# Editing a nanobody against UPF0102 protein ENK89_03420

The target is UPF0102 protein ENK89_03420 from Desulfobulbaceae.

Target sequence: MESTTTIGRQGEDLAVDWLRAHGYTIVARNYRRRFGEVDVIAHQGEYLVFVEVKTRSSGRFGSPFDAVTLRKQQQLSRIAKDYLVRNKKMDTPCRFDVLSIILAEDRPPTVDIIVNAFEYID

Starting nanobody sequence: QVQLVESGGGLVQVGGSLRLSCVVSGSISSINILGWYRQAPGKRREMVADIWHDGSRAYAGSVKGRFTISRDNAKKTSYLQMNNVKPEDTGVYYCRLYQSGTYWGQGTQVTVSS

This is the structural model for those sequences.
Amino acid sequence: MESTTTIGRQGEDLAVDWLRAHGYTIVARNYRRRFGEVDVIAHQGEYLVFVEVKTRSSGRFGSPFDAVTLRKQQQLSRIAKDYLVRNKKMDTPCRFDVLSIILAEDRPPTVDIIVNAFEYID
Amino acid sequence: QVQLVESGGGLVQVGGSLRLSCVVSGSISSINILGWYRQAPGKRREMVADIWHDGSRAYAGSVKGRFTISRDNAKKTSYLQMNNVKPEDTGVYYCRLYQSGTYWGQGTQVTVSS
């Protein structure tokens, strides 16, 4: 079937594996509401972390880090608040991380994470 | 006994570049995480960057795109390349090592002047 969603799924699976291997405990994947979606919700230490996963195939062009748009930041903030309220976790420290994965043909994937990449937007 | 020694701190002008180094010495067979933290006067020590043994990296949002962490496992050394520095980057930069516990260096001062 069409490969455009396959790269995204491959990246999200790899992100979950990477997060588990690097001190995160997965709470939820693809948490969806009518107003948006967050790719991964996880714990790290005392934090509840909302993770946006960005995946690219390795090529001759482009940077692995694209900024998360203001609209996406607002969307993720709204989803985070909804999750915290619905799960009665409003006293839990939370943050937003952005995990960047570059998939390569001849080498292991390159993974970078931006911790606390942006602040909550009311 | 594990020791972490930072070097490369100093005065740098806004928009400039500086490279910090941290050398790990002592009886330690492997190093899981090497990182850099910083503390400005009157503020808490904050994470700047970490690098795992597998080459994965973490950056604070405040330094993304400007700072790069790297490591040389043979030399047991981590490097923090600081580009396009800003006044808010001023502070004491501490090397951190995590294996089964946390080890800190004594710190190196970075001062960004306008």

All structures and binding outcomes here are computed estimates, and none has been measured.

## 1. Ser56Arg

What happens when Ser56, in the binder's CDR2 loop, becomes a long, positively charged arginine? The variant is predicted to bind far more weakly than the starting design.

The serine hydrogen-bonds to Trp18 on a target helix and rests against it. With arginine, the binder cannot be placed reliably on the target, which suggests that this spot has little room for a large side chain. The starting design remains the running best.

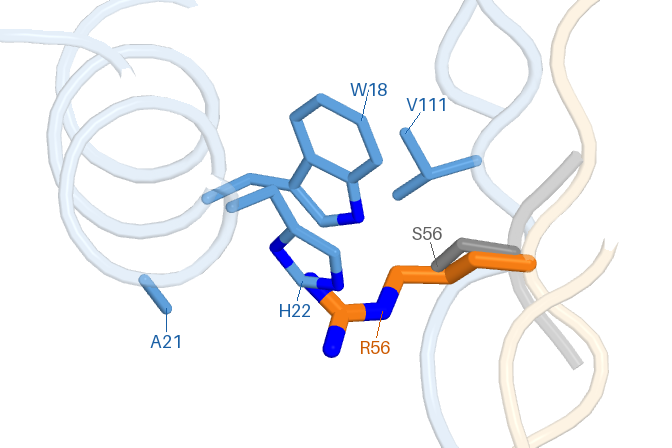
Ser56Arg is laid onto the earlier pose, with the old side chain gray, the new one orange, and target Trp18, Ala21, His22 and Val111 blue. Dashes in these pictures mark polar contacts in a single prediction; the description keeps to bonds found in a majority of the models.

## 2. Asp54Asn

Does it matter if Asp54 in CDR2 becomes asparagine, similar in shape but neutral? It does, as this is a much poorer predicted binder, and the edit is dropped.

Aspartate forms a hydrogen bond with His22 on the target helix, whereas the asparagine variant has no dependable modelled position. An amide can also form hydrogen bonds, so the negative charge may be what suits this histidine.

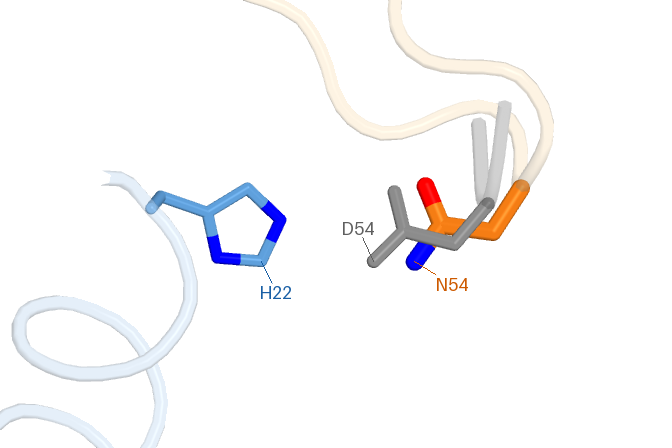
Asp54Asn is overlaid on the earlier pose beside target His22.

## 3. Ser56Ala

How does a small alanine fare in place of the binder's Ser56? Predicted binding is far weaker than for the running best, so serine stays.

Alanine lacks the hydroxyl that lets a serine side chain hydrogen-bond to target Trp18, and the modelled complex becomes uncertain. Excess bulk cannot be the trouble here, which points to a role for the hydroxyl itself.

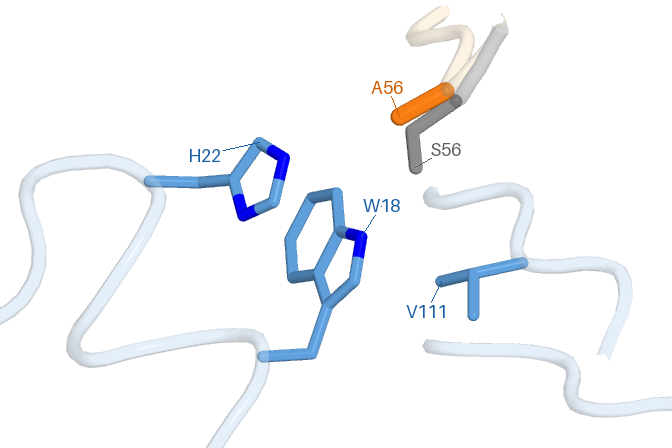
Ser56Ala is placed on the earlier pose near target Trp18, His22 and Val111.

## 4. Arg57Phe

What if an aromatic phenylalanine replaces Arg57 in CDR2? The result is a far poorer predicted binder and is set aside.

Arg57 pairs its backbone with Val111 and Ile113 of a target strand, while its side chain makes a salt bridge to target Asp112. Phenylalanine could in principle keep the backbone bonds, but it offers the aspartate no charge. That loss may explain why no convincing complex emerges.

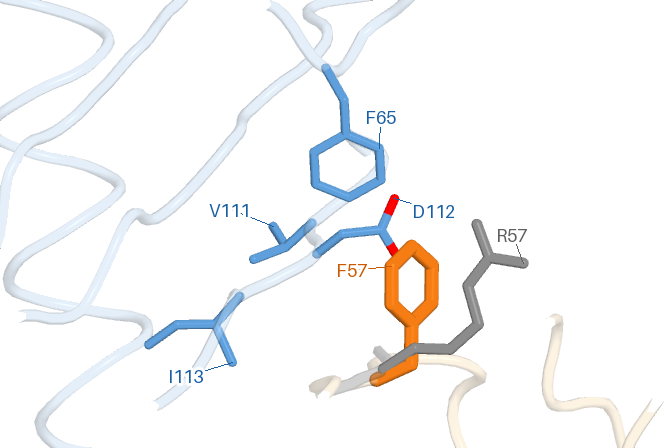
Arg57Phe is superimposed on the earlier pose with target Phe65, Val111, Asp112 and Ile113.

## 5. Ser56Gly

What does glycine, with no side chain, do in place of the binder's Ser56? This variant is predicted to bind more weakly than the running best and is not kept.

Nothing remains of the side chain that met target Trp18, and the binder's placement is unsure. The setback is smaller than with alanine or arginine, a difference the contacts do not explain, but all three replacements lack the hydroxyl.

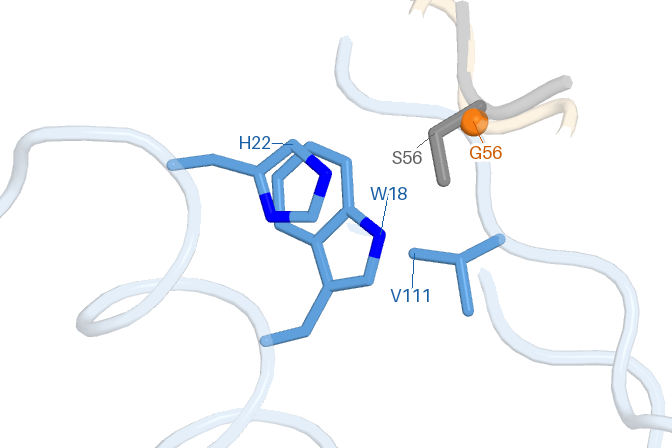
Ser56Gly is shown with target Trp18, His22 and Val111.

## 6. Ala58Glu

How does the design respond when Ala58 in CDR2 grows into a glutamate? It is predicted to bind much more weakly, and alanine is retained.

Alanine only grazes target Ile113 and Val115, and the glutamate variant gives no trustworthy arrangement to inspect. A charged group may be costly to bury beside these hydrophobic residues, or its bulk may disturb the neighbouring backbone pairing.

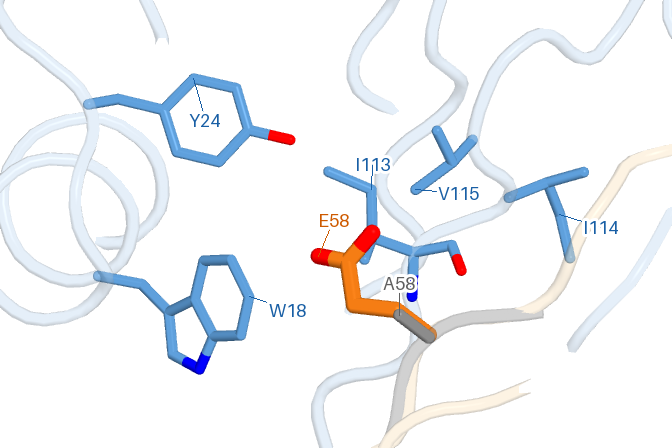
Ala58Glu is laid onto the earlier pose among target Trp18, Tyr24, Ile113, Ile114 and Val115.

## 7. Trp52Thr

What follows from exchanging Trp52 in CDR2 for a small, polar threonine? The exchange gives a far poorer predicted binder, so the running best is unchanged.

The tryptophan lies against target Trp18 and His22, offering a broad surface to both rings. Threonine probably cannot cover that patch, and the modelled binder no longer settles clearly on the target.

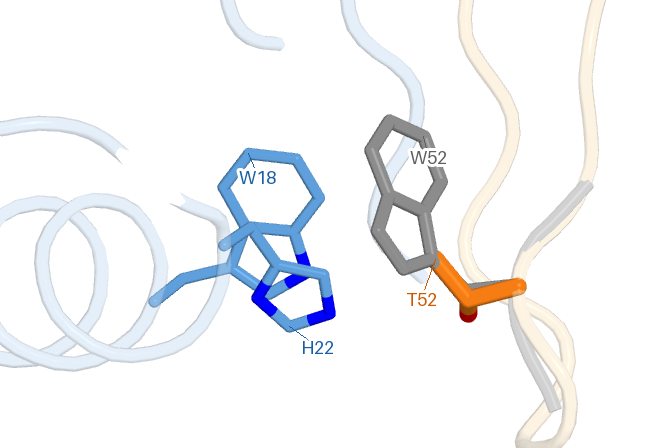
Trp52Thr is overlaid on the earlier pose next to target Trp18 and His22.

## 8. Arg57Lys

Can lysine, also positively charged, stand in for the binder's Arg57? It is predicted to bind far more weakly, and arginine stays.

Lysine could in theory preserve the salt bridge to target Asp112, yet the complex is too uncertain to show one. Charge alone seems insufficient. Arginine reaches farther, and its flat guanidinium group can engage both oxygens of a carboxylate.

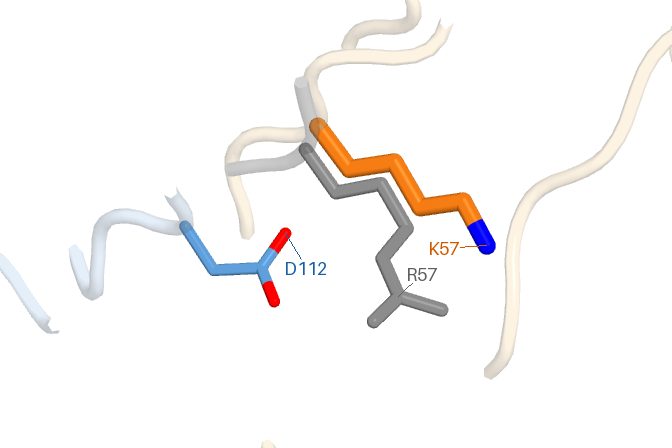
Arg57Lys appears with target Asp112.

## 9. Arg57Ile

Where does isoleucine, a residue common in strands, leave the design when it replaces the binder's Arg57? It leaves a much poorer predicted binder, which is discarded.

A branched side chain might suit the backbone pairing with target Val111 and Ile113, but it cannot form the salt bridge to Asp112. No reliable binding geometry results, suggesting that a preference for strands does not make up the loss.

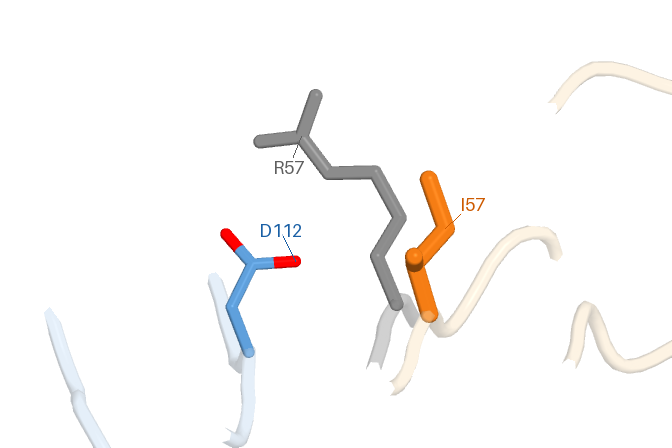
Arg57Ile is drawn alongside target Asp112.

## 10. Arg57Asn

What about a polar asparagine in place of the binder's Arg57? Computed binding is far weaker than for the running best, and the edit is not carried forward.

Asparagine can donate hydrogen bonds, but it is neutral and much shorter than arginine. It probably cannot reproduce the link to target Asp112, although the variant's contacts remain unresolved.

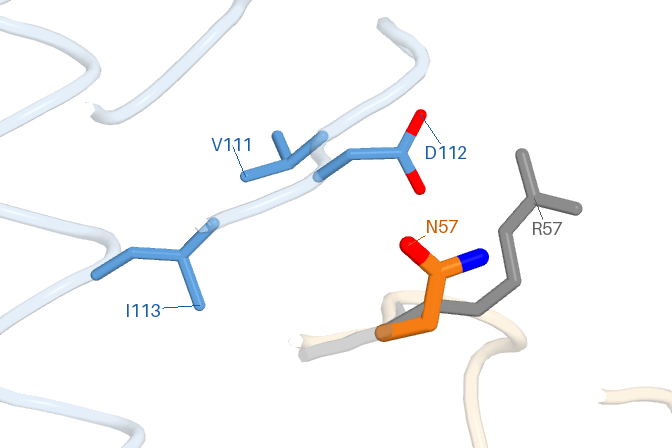
Arg57Asn is set on the earlier pose with target Val111, Asp112 and Ile113.

## 11. Asp54Glu

What happens when the binder's Asp54 is lengthened by one carbon to glutamate? The variant is predicted to bind more tightly, and Asp54Glu is carried forward in the new running best.

Glutamate hydrogen-bonds to target His22 just as aspartate does, so that contact alone does not explain the gain. The longer side chain may meet the histidine at a more comfortable angle. Together with the asparagine result, this suggests that the charge matters and the reach can be tuned.

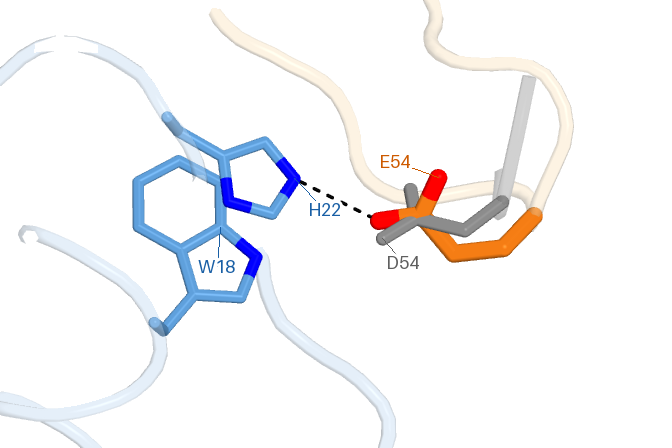
Asp54Glu is shown near target Trp18 and His22.

## 12. Arg57Gln

With Glu54 in place, how does glutamine do as a replacement for the binder's Arg57? It makes a far poorer predicted binder than the running best and is rejected.

In that design, arginine rests against target Asp112 as well as making the salt bridge and the backbone bonds. Glutamine is longer than asparagine but still neutral, and its extra reach appears insufficient to give a well-defined complex.

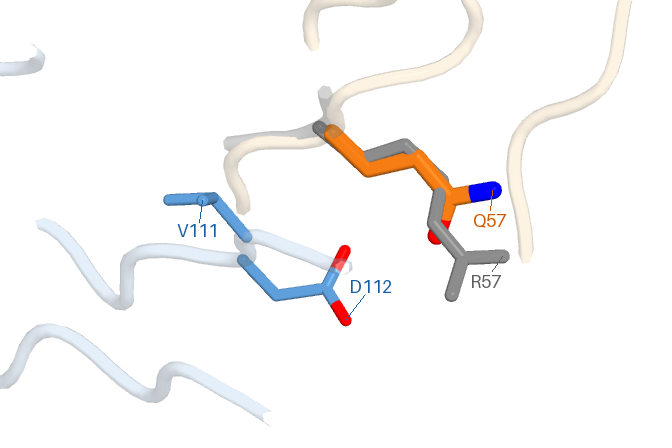
Arg57Gln is superimposed on the earlier pose by target Val111 and Asp112.

## 13. Arg57Lys

Does Arg57Lys behave differently now that the binder carries Glu54? No, it is again predicted to bind much more weakly, and arginine is kept.

Arginine's close association with target Asp112 gives way to a doubtful placement of the whole binder. Seeing this with either acid at position 54 strengthens the inference that arginine's shape matters along with its charge.

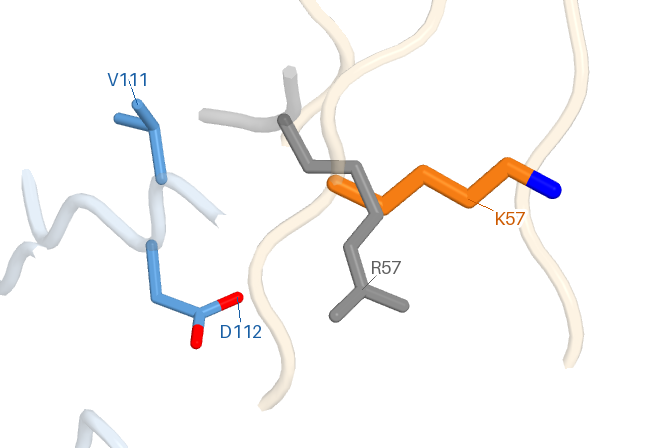
Arg57Lys is pictured with target Val111 and Asp112.

## 14. Trp52Phe

What does the smaller ring of phenylalanine do in place of the binder's Trp52? Predicted binding is about the same, so the running best keeps its tryptophan.

Phenylalanine sits against target Trp18 and His22 as tryptophan does, and the binder's Ser56 gains a contact with target Val111. Set beside the threonine result, this suggests that the helix needs an aromatic face and that a single ring is enough.

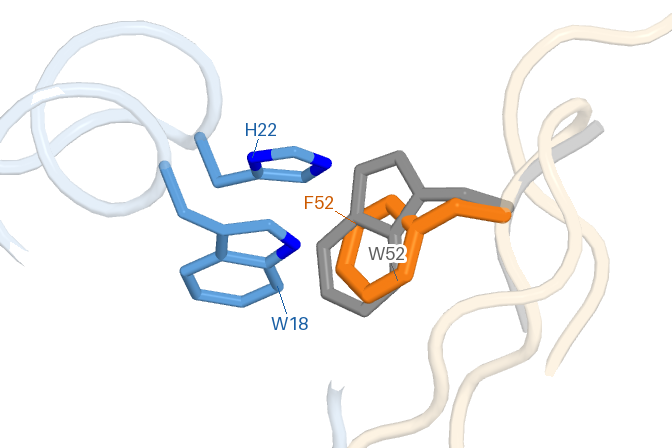
Trp52Phe is drawn with target Trp18 and His22.

## 15. Arg57Tyr

How does tyrosine, a ring tipped with a hydroxyl, compare with the binder's Arg57? It is predicted to bind far more weakly and is left behind.

The hydroxyl could donate a hydrogen bond to target Asp112, but it cannot replace a salt bridge, and no credible docking arrangement appears. Like phenylalanine, tyrosine seems to lack the charge and shape that this position calls for.

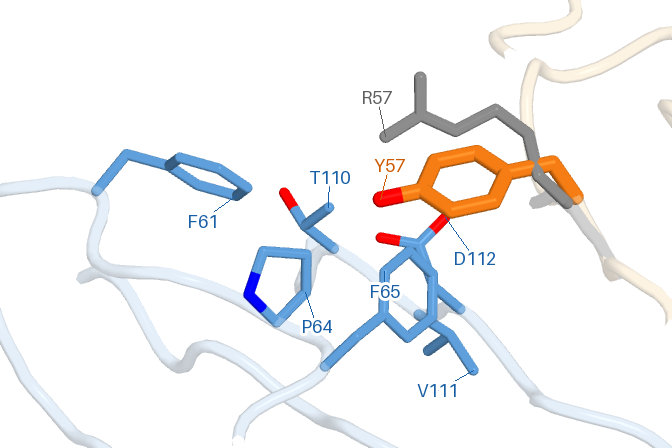
Arg57Tyr is laid onto the earlier pose amid target Phe61, Pro64, Phe65, Thr110, Val111 and Asp112.

## 16. Trp52Asp

What if the binder's Trp52 becomes a negatively charged aspartate? This is a much poorer predicted binder, and the running best stands.

The ring that covers target Trp18 and His22 is gone, and the binder's position becomes ambiguous. Although an acid suits His22 from position 54, position 52 appears to need a broad packing surface, which neither aspartate nor threonine supplies.

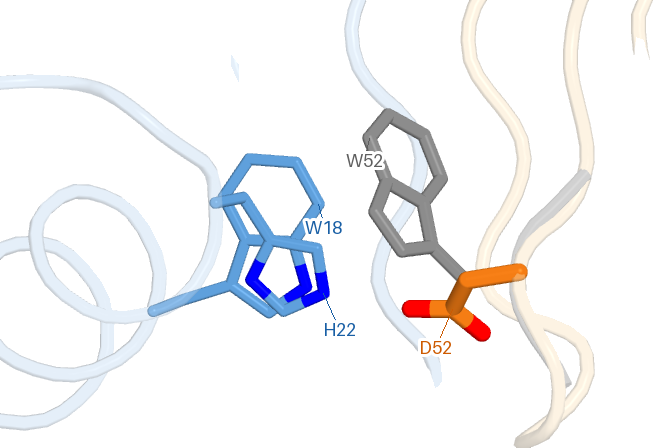
Trp52Asp is placed on the earlier pose beside target Trp18 and His22.

## 17. Ala58Gly

What comes of trimming the binder's Ala58 to glycine? Binding is predicted to be far weaker, so alanine remains.

Alanine's faint contact with target Ile113 and Val115 hardly accounts for so large an effect, and the glycine variant cannot be positioned with any certainty. Glycine's flexibility may loosen the backbone between the binder's Arg57 and Tyr59, both of which pair with the target strand.

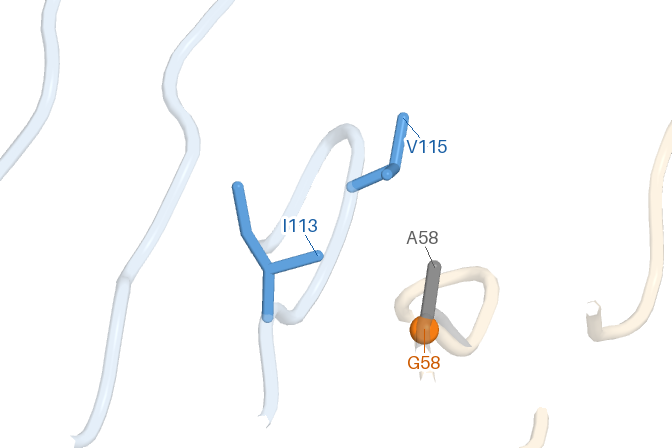
Ala58Gly is overlaid on the earlier pose with target Ile113 and Val115.

## 18. Ile33Thr

What happens when Ile33, in the binder's CDR1, becomes a smaller and more polar threonine? The variant is a better predicted binder and becomes the running best.

Neither residue makes a lasting contact with the target, so the effect is presumably indirect, perhaps through the seating of CDR2. The binder's Ser56 now touches target Val111, but the same contact appears with Trp52Phe without a gain. The contacts therefore leave the cause open.

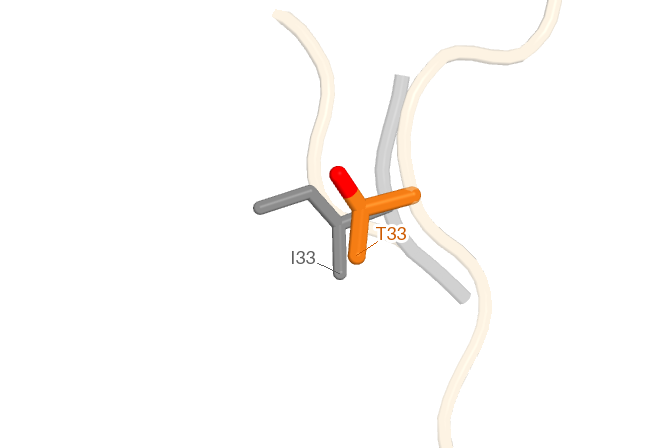
Ile33Thr is shown with no target residue near enough to draw.

## What this target wants from a binder

The best design overall carries Ile33Thr/Asp54Glu. It is predicted to bind far more tightly than the starting design, though its interface is modelled with only moderate confidence.

Final sequence: QVQLVESGGGLVQVGGSLRLSCVVSGSISSINTLGWYRQAPGKRREMVADIWHEGSRAYAGSVKGRFTISRDNAKKTSYLQMNNVKPEDTGVYYCRLYQSGTYWGQGTQVTVSS

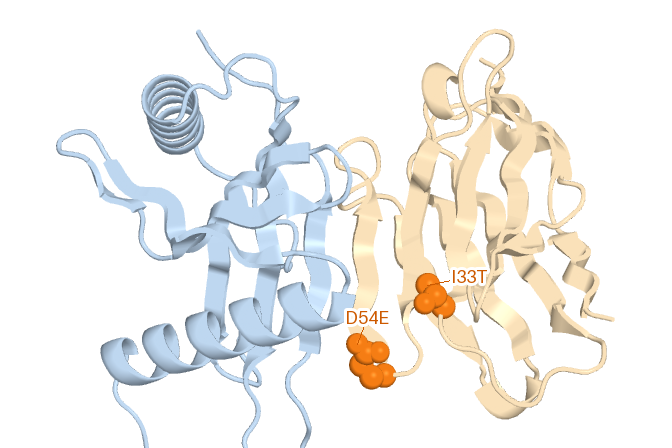
The whole final complex has the target in pale blue and the binder in pale orange, with the Ile33Thr/Asp54Glu side chains as orange spheres.

Along the target strand, the predictions favor backbone pairing: binder Arg57 with Val111 and Ile113, binder Tyr59 with Ile113 and Val115, and binder Gly61 with Val115. Position 57 also needs arginine's side chain, which bridges to target Asp112, and every replacement tried, even lysine, is strongly disfavored. At position 58, alanine is much preferred to glutamate or glycine. Nearby, binder Met47 covers target Val115, binder Tyr59 and Lys64 meet target Ile114, and Lys64 also reaches target Phe65, though no variant tests these three binder residues.

At the target helix, the predictions favor an aromatic ring at binder position 52 against Trp18 and His22, and an acid at 54 for His22, preferably glutamate. They favor serine at 56, which in the final design hydrogen-bonds to both helix residues and touches target Val111. Away from the contact surface, threonine is preferred to isoleucine at binder position 33. The predictions argue against a small polar residue at 52, a neutral amide at 54, loss of the hydroxyl at 56, and any assumption that a similar side chain can stand in for Arg57.